Researcher: The starting design is a 66-residue minibinder against a phosphotransferase enzyme family protein from Actinomycetes.

Target sequence: MLEAVARQYAALLSGLATAGAGRAVLPEVSADRWREFAARVRAELFPLMSFTGRERAERELGALDVLPYLTTAVVHGDLGAENVLWEWVRGVPRLSGVVDWDEVALGDPAEDLAAIGASYGEGLLGRVLALSGLSGGGVVERISAIRATFAFQQALYAWHDGDEGELADGLAGYR

Starting binder: MKKRSFFLIVEEIDDELIFYLIFEEDDKKYILAINGKNASIYEYDIEKDELYLIDKNGDDIIILEI

Predicted structure:
């Protein structure tokens, strides 16, 4: 079951990477996206963090400063498990669809890989990397840096929605 | 916040998955067809009811359905 899921994610992501090398009619991610994201985290979330939490957050945000600006792949941008549809065909999972492409852009494939790692863990992520051919070029470090932002993304979204439970959950490691 | 409509169709042909991302950009309709190693981008010409390959990487992915 793990291998069937990994193979289908690998086919999707390697295909999106193949498609993206400057040829798509899709917009590129902003070169300023991580700098602007970090500014929002500092302005809106740091007041809710402890001193130690802010020190951790500064280290994690600093990892974003060294990310290269890559626009080489079509990136879904929100490839959590809730946006990928599966059917059971004779006891084997079959990818049947992907929804919520609102964030689609030309960008860094590490972003979608980070979402897979966050949703499924290191075992599936490792197989997807091996099968997709996307395992080189410092991608593991970029995945790690991007995954560290997911708590902040949850907290920012929850803060704007007034969802105090989700906000507290997102900031649990920073209080 | 303004959102665009996009959707993806999955087919299995000869034990290989082919993904079609169908989307609109700048009032034009496109189909991005991909498998694990090839990509083709088509534009739909509404006046002629035809698909035109506008770019690719690797072998063509031929679209047999409109």
């Amino acid at each position: 079951m793990l291998e069937a899921v990994a193979r289908q994610y690998a086919a999707l992501l390697s295909g999106l990477a193949t498609a993206g090398a400057g040829r798509a009619v899709l917009p590129e991610v902003s070169a300023d996206r991580w700098r602007e994201f970090a500014a929002r985290v500092r302005a809106e979330l740091f007041p809710l963090m402890s001193f130690t939490g802010r020190e951790r957050a500064e280290r994690e945000l600093g990892a974003l400063d060294v990310l290269p600006y890559l626009t080489t792949a079509v990136v879904h941008g929100d490839l959590g498990a809730e946006n990928v549809l599966w059917e059971w065909v004779r006891g084997v999972p079959r990818l049947s669809g992907v929804v919520d492409w609102d964030e689609v852009a030309l960008g860094d494939p590490a972003e979608d890989l980070a979402a897979i790692g966050a949703s499924y863990g290191e075992g599936l992520l490792g197989r997807v990397l091996a099968l997709s051919g996307l395992s080189g070029g410092g991608v593991v470090e970029r995945i790690s840096a991007i995954r560290a932002t997911f708590a902040f993304q949850q907290a920012l979204y929850a803060w704007h929605d007034g969802d105090e439970g989700e906000l507290a959950d997102g900031l649990a490691g920073y209080r | 916040m303004k959102k665009r409509s996009f959707f993806l169709i999955v087919e299995e042909i000869d034990d290989e998955l082919i993904f079609y991302l169908i989307f609109e950009e700048d009032d034009k309709k496109y189909i991005l067809a991909i498998n694990g190693k090839n990509a083709s981008i088509y534009e739909y010409d509404i006046e002629k009811d035809e698909l035109y390959l506008i770019d690719k990487n690797g072998d063509d992915i031929i679209i047999l359905e409109i």

How does the binder sit?

Modeller: The structures and binding effects here are all computed predictions, not experimental results. The binder lays a sheet across a largely nonpolar surface. On its first strand, L8 meets target V98 and W101, and V10 meets target L95 and S96. Binder F19, L32, I34 and A39 cover a target helix from A11 to A19, while binder F23, Y30 and I41 face the target loop carrying R23, V25 and L26.

Researcher: What does the first trial, F7→S in the binder, do?

Modeller: F7, on the first strand, has no lasting contact with the target. The replacement is predicted to be tolerated. Serine finds no partner either, which probably explains the indifference. The starting design stays.

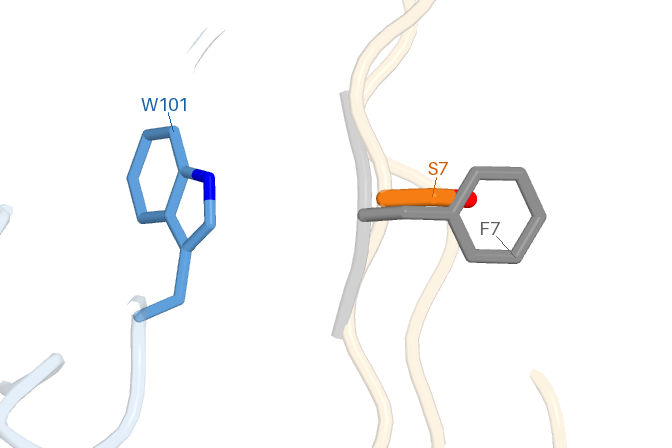
Binder F7→S near target W101, with the old side chain gray, the new one orange and the target blue. These views use one predicted model apiece and draw its polar contacts as dashes; the text follows the consensus of the predictions, so the two can differ.

Researcher: What about V10→L, K37→N and I41→D together?

Modeller: V10 rests on target L95 and S96, loop residue K37 grazes target T18, and I41, on the fourth strand, leans on target R23. The set is predicted to be severely damaging and is dropped. No reliable binding pose emerges, so there are no new contacts to interpret. Crowding at position 10 or a charge at 41 could be responsible.

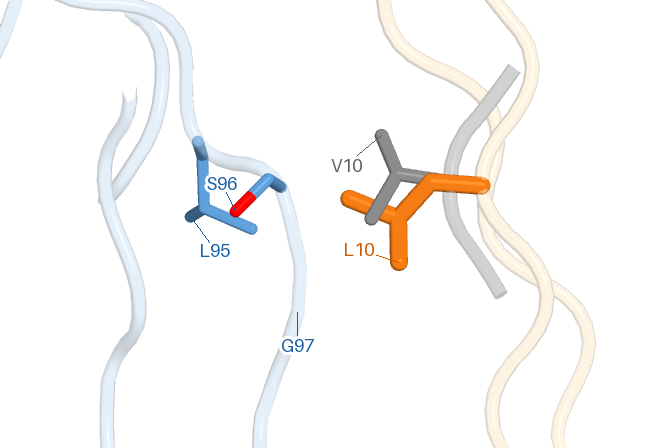
Binder V10→L beside target L95, S96 and G97.

Researcher: How do K3→L and I34→F fare?

Modeller: K3, on the first strand, has no steady partner, and I34, on the third, lies against target G15 and L16. This pair is predicted to be advantageous and gives the best design so far. F34 keeps those contacts and reaches target L12, although binder F19 loses target L95. Glycine leaves room on a helix surface, which the ring plausibly fills. L3 remains free, but the two replacements are not assessed separately.

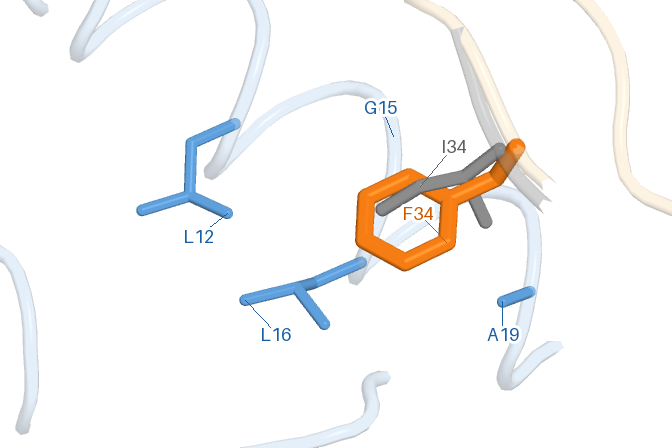
Binder I34→F with target L12, G15, L16 and A19.

Researcher: On that design, what comes of S5→A, E25→K and I41→L?

Modeller: S5, on the first strand, holds nothing steadily. Binder E25, on the second, brushes target V25 and P27, and I41 now rests on target V25. The combination is predicted to be advantageous, so all three carry forward. A5 meets target W101, L41 meets target A21 and V25, and K25 lies against target V25 and hydrogen-bonds to its backbone. Binder L3 gains target L26, P27 and V104, while binder F6 and L32 give up some packing. Better coverage of the target loop may explain the gain, though no single replacement can claim it.

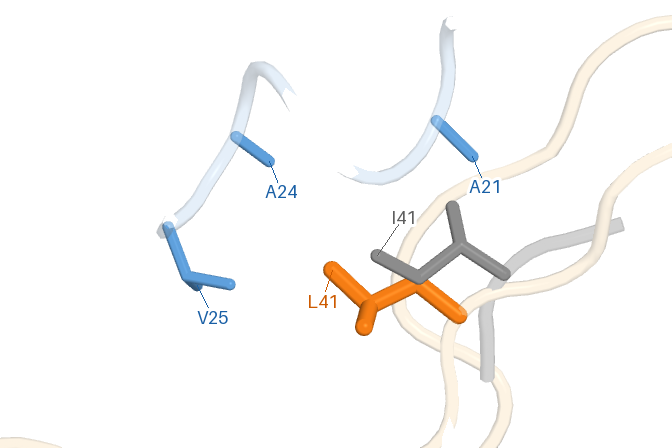
Binder I41→L with target A21, A24 and V25.

Researcher: And F6→Y with N57→Q?

Modeller: F6 now only skims target V99, D100 and W101, and N57, on the fifth strand, hydrogen-bonds to the backbone of target T18. Together they are predicted to be tolerated, and neither is kept. Y6 stays marginal, while Q57 bonds to the backbone at target T18 and G20. Binder V10 gains a backbone bond to target S96, but binder E12 loses its salt bridge to target R94, so gains and losses may cancel.

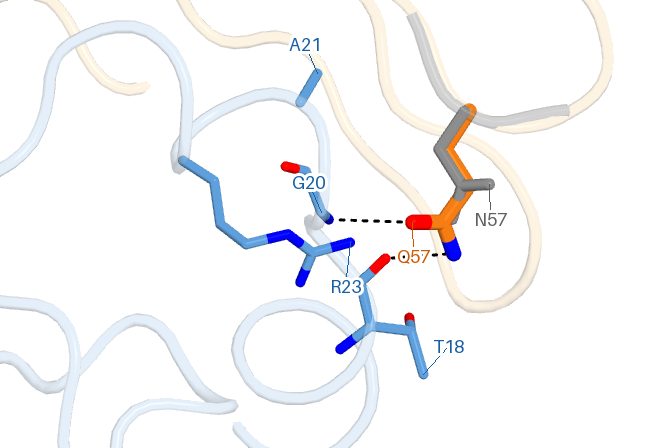
Binder N57→Q near target T18, G20, A21 and R23.

Researcher: What happens with F19→T, K25→L and L32→V?

Modeller: F19, on the second strand, covers target A11 and L12. K25 bonds to target V25, and L32, on the third strand, touches target A21 and G22. The trial is predicted to be strongly damaging and is discarded. T19 loses steady contact, V32 just reaches target A19, and L25 keeps its packing but not the hydrogen bond. The shorter side chains probably leave the helix poorly covered, and the lost bond may add to the cost.

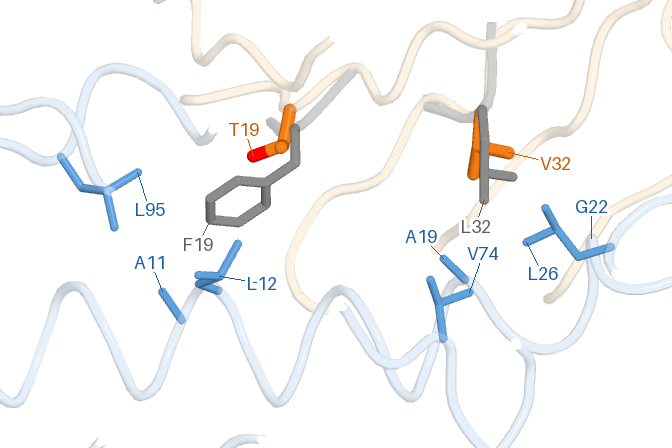
Binder L32→V and F19→T among target residues including A11, L12, A19 and G22.

Researcher: How about M1→G, V10→A and F23→A?

Modeller: Terminal M1 has no regular partner, V10 sits on target L95 and S96, and F23, on the second strand, meets target V25 and L26. These are predicted to be tolerated, leaving the best design so far unchanged. A10 retains its contacts and adds a backbone bond to target S96, while G1 and A23 hold nothing steadily. Binder L3 picks up target V25, perhaps compensating for the missing ring.

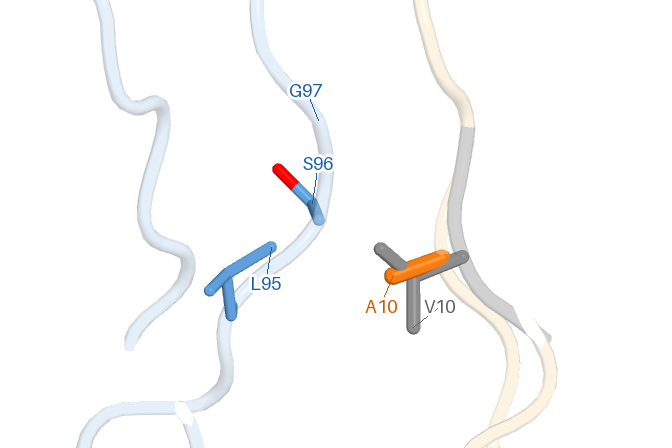
Binder V10→A beside target L95, S96 and G97.

Researcher: What does L8→P do alone?

Modeller: L8 nestles against target L12, V98 and W101, and its backbone hydrogen-bonds to that of V98. Proline is predicted to be severely damaging, so leucine stays. P8 merely brushes target S96, G97 and V98, and binder L3 loses target L26 and P27. Proline lacks an amide hydrogen and suits strands poorly, so it likely disrupts both strand pairing and nonpolar packing.

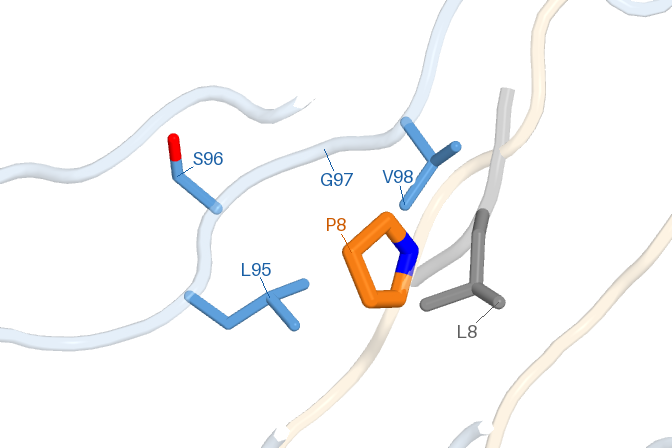
Binder L8→P, with the old binder laid onto the new pose, near target L95, S96, G97 and V98.

Researcher: What of A5→F, A39→I and S40→F?

Modeller: A5 touches target W101. On the fourth strand, A39 touches target A19 and S40 has no steady partner. This set is predicted to be damaging and is left behind. F5 spreads across target L26, W101 and V104, I39 meets target T18, A19 and R23, and F40 stays free. Binder L3 loses target L26 and V104, suggesting that F5 displaces a useful neighbour, though the contacts do not settle the cause.

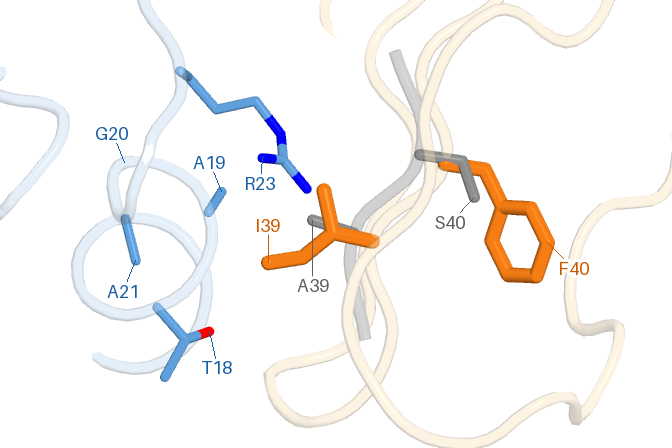
Binder A39→I and S40→F near target T18, A19, G20, A21 and R23.

Researcher: And G36→P?

Modeller: G36 sits in a loop, with a backbone hydrogen bond to target T18. Here proline is predicted to be advantageous, and it joins the best design so far. P36 preserves the bond and settles against target A11 and S14, while binder L32 shifts from target A21 and G22 to A19. The ring probably adds surface against the helix and may stiffen the loop.

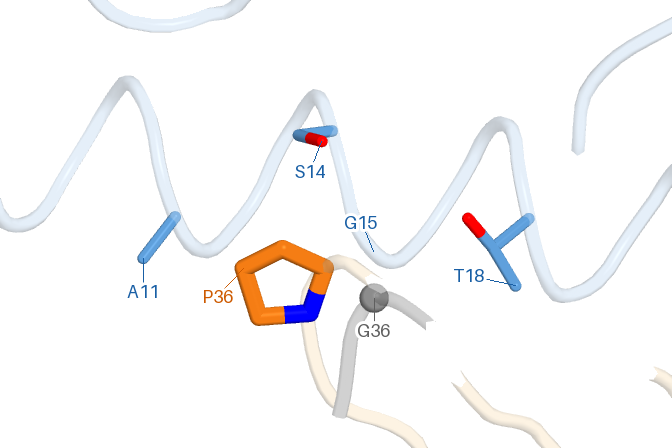
Binder G36→P with target A11, S14, G15 and T18.

Researcher: What follows from L8→Q, F19→L and A39→S?

Modeller: L8 holds target L12, V98 and W101, F19 covers target A11 and L12, and A39 meets target T18 and A19. Predicted to be heavily damaging, the combination is dropped. Q8 loses steady contact, and L19 only grazes target L12 and L95. S39 gains hydrogen bonds to the backbone of target G20 and A21, but these apparently cannot repay the lost nonpolar packing.

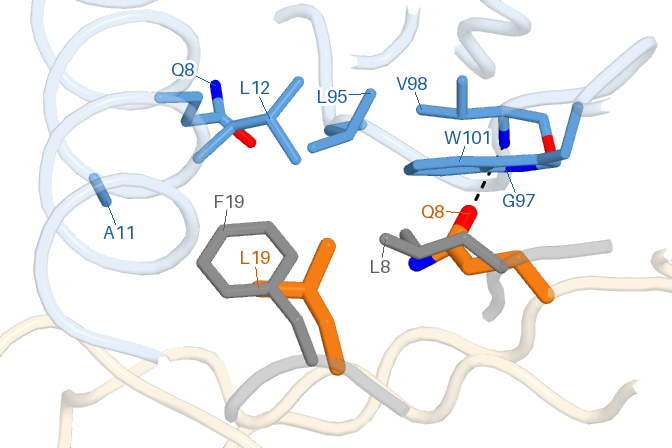
Binder L8→Q and F19→L among target residues including A11, L12, L95, V98 and W101.

Researcher: How does the trial of F7→I, N57→S and E65→N go?

Modeller: F7 now skims target V98 and W101, N57 bonds to the backbone of target T18, and E65, in the tail, is free. The set is predicted to be tolerated but is not kept. I7 meets target V99, S57 hydrogen-bonds to target R23 instead, and N65 stays free. These look like minor exchanges at the rim.

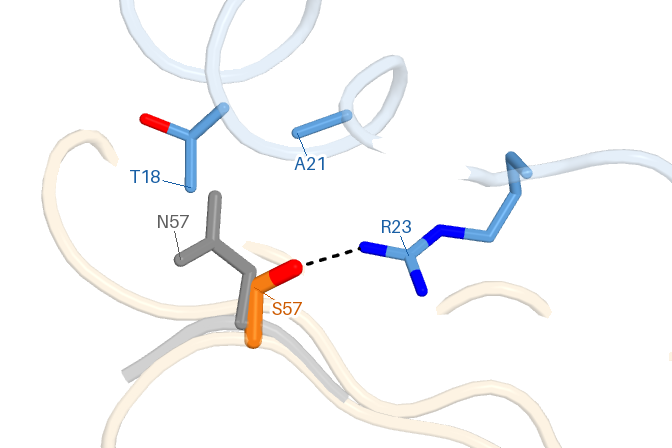
Binder N57→S near target T18, A21 and R23.

Researcher: And V10→A with N57→S and L64→P?

Modeller: V10 contacts target L95 and S96, N57 has its bond to target T18, and tail residue L64 has no steady partner. This trial is also predicted to be tolerated, and the best design so far stands. A10 again keeps its packing and bonds to the backbone of target S96, P64 is free, and S57 makes only glancing contact. The bond from binder N57 seems dispensable.

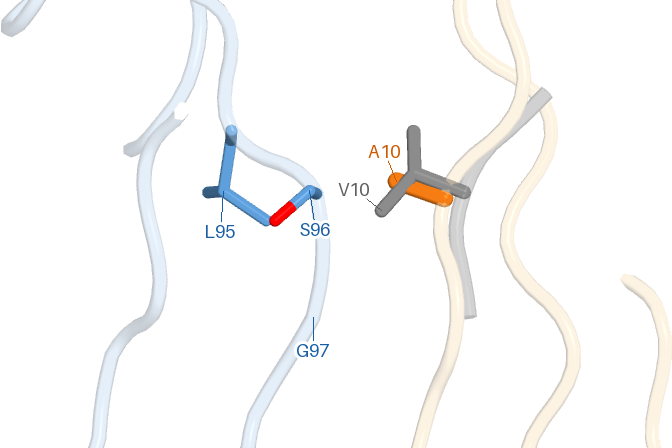
Binder V10→A with target L95, S96 and G97.

Researcher: What does N35→Y change?

Modeller: N35, on the third strand, lightly touches target G15 and T18. Tyrosine is predicted to be damaging and is not adopted. Y35 touches the same residues just as lightly, and binder P36 gains a backbone bond to target S14. The contacts do not explain this loss.

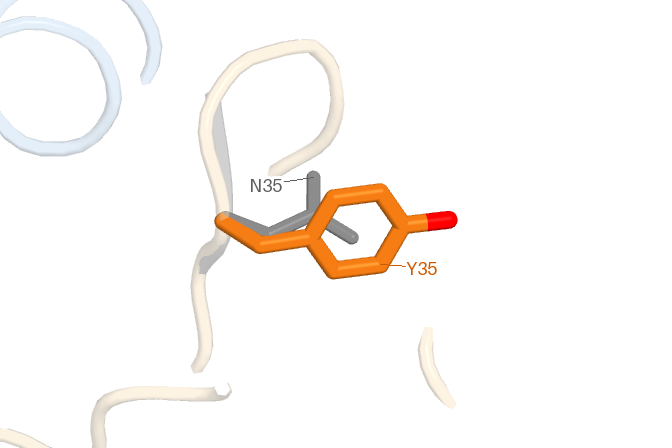
Binder N35→Y, with no target residue close enough to be drawn.

Researcher: What about L8→N with F34→W?

Modeller: L8 lies against target L12, V98 and W101, and F34 against target L12, G15, L16 and A19. The pair is predicted to be severely damaging and is discarded. N8 still touches target V98 and W101 and bonds to the V98 backbone, but loses L12. W34 bonds to the backbone of target L12 and reaches W101, but loses A19. Burying a polar amide, fitting a larger ring, or both may be costly.

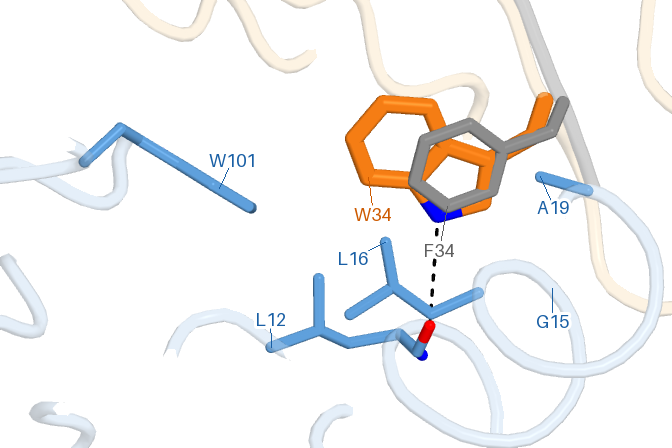
Binder F34→W with target L12, G15, L16, A19 and W101.

Researcher: And F34→Y alone?

Modeller: F34 covers that same helix patch, target L12, G15, L16 and A19. Adding the hydroxyl is predicted to be strongly damaging, so phenylalanine stays. Y34 hydrogen-bonds to the backbone of target L12 and loses A19. The new bond probably fails to offset burying a polar group in a snug, nonpolar site.

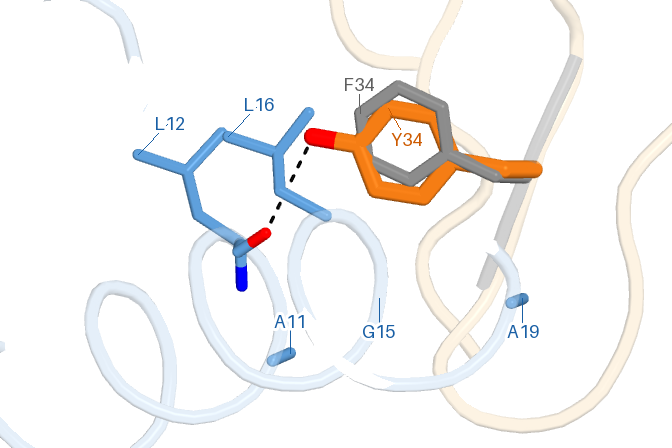
Binder F34→Y with target A11, L12, G15, L16 and A19.

Researcher: Which design is best overall?

Modeller: The one carrying K3→L, S5→A, E25→K, I34→F, G36→P and I41→L. It is predicted to be far better than the start, with a confidently modelled interface.

Final binder: MKLRAFFLIVEEIDDELIFYLIFEKDDKKYILAFNPKNASLYEYDIEKDELYLIDKNGDDIIILEI

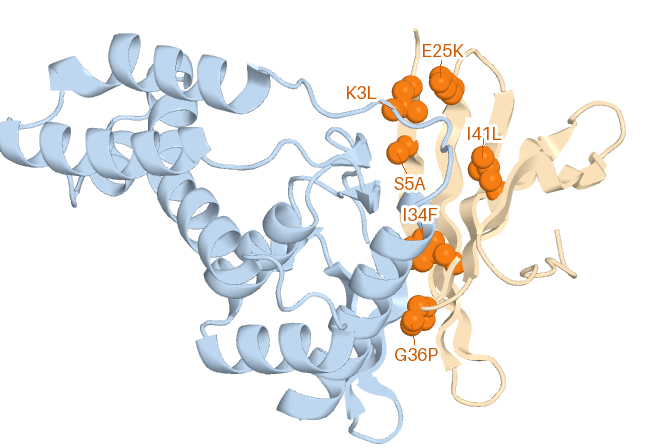
The whole final complex, with the target pale blue, the binder pale orange and side chains that differ from the start as orange spheres.

Researcher: What does this target want from a binder?

Modeller: The predictions favor closely fitted nonpolar side chains: leucine at binder position 8, paired with the target strand at V98 and touching W101, and phenylalanines at 19 and 34 with proline at 36 against the target helix. They also favor binder L3, A5, K25 and L41 around the target loops, although support for these and for F19 comes only from combined replacements. Binder positions 7, 23 and 57 appear forgiving, and position 10 accepts alanine.

They argue against proline at 8 and tyrosine at 34 or 35 and, less directly, against polar residues at 8, smaller residues at 19 and tryptophan at 34. Extra bulk or a new hydrogen bond is not favored when it comes at the expense of the central nonpolar fit.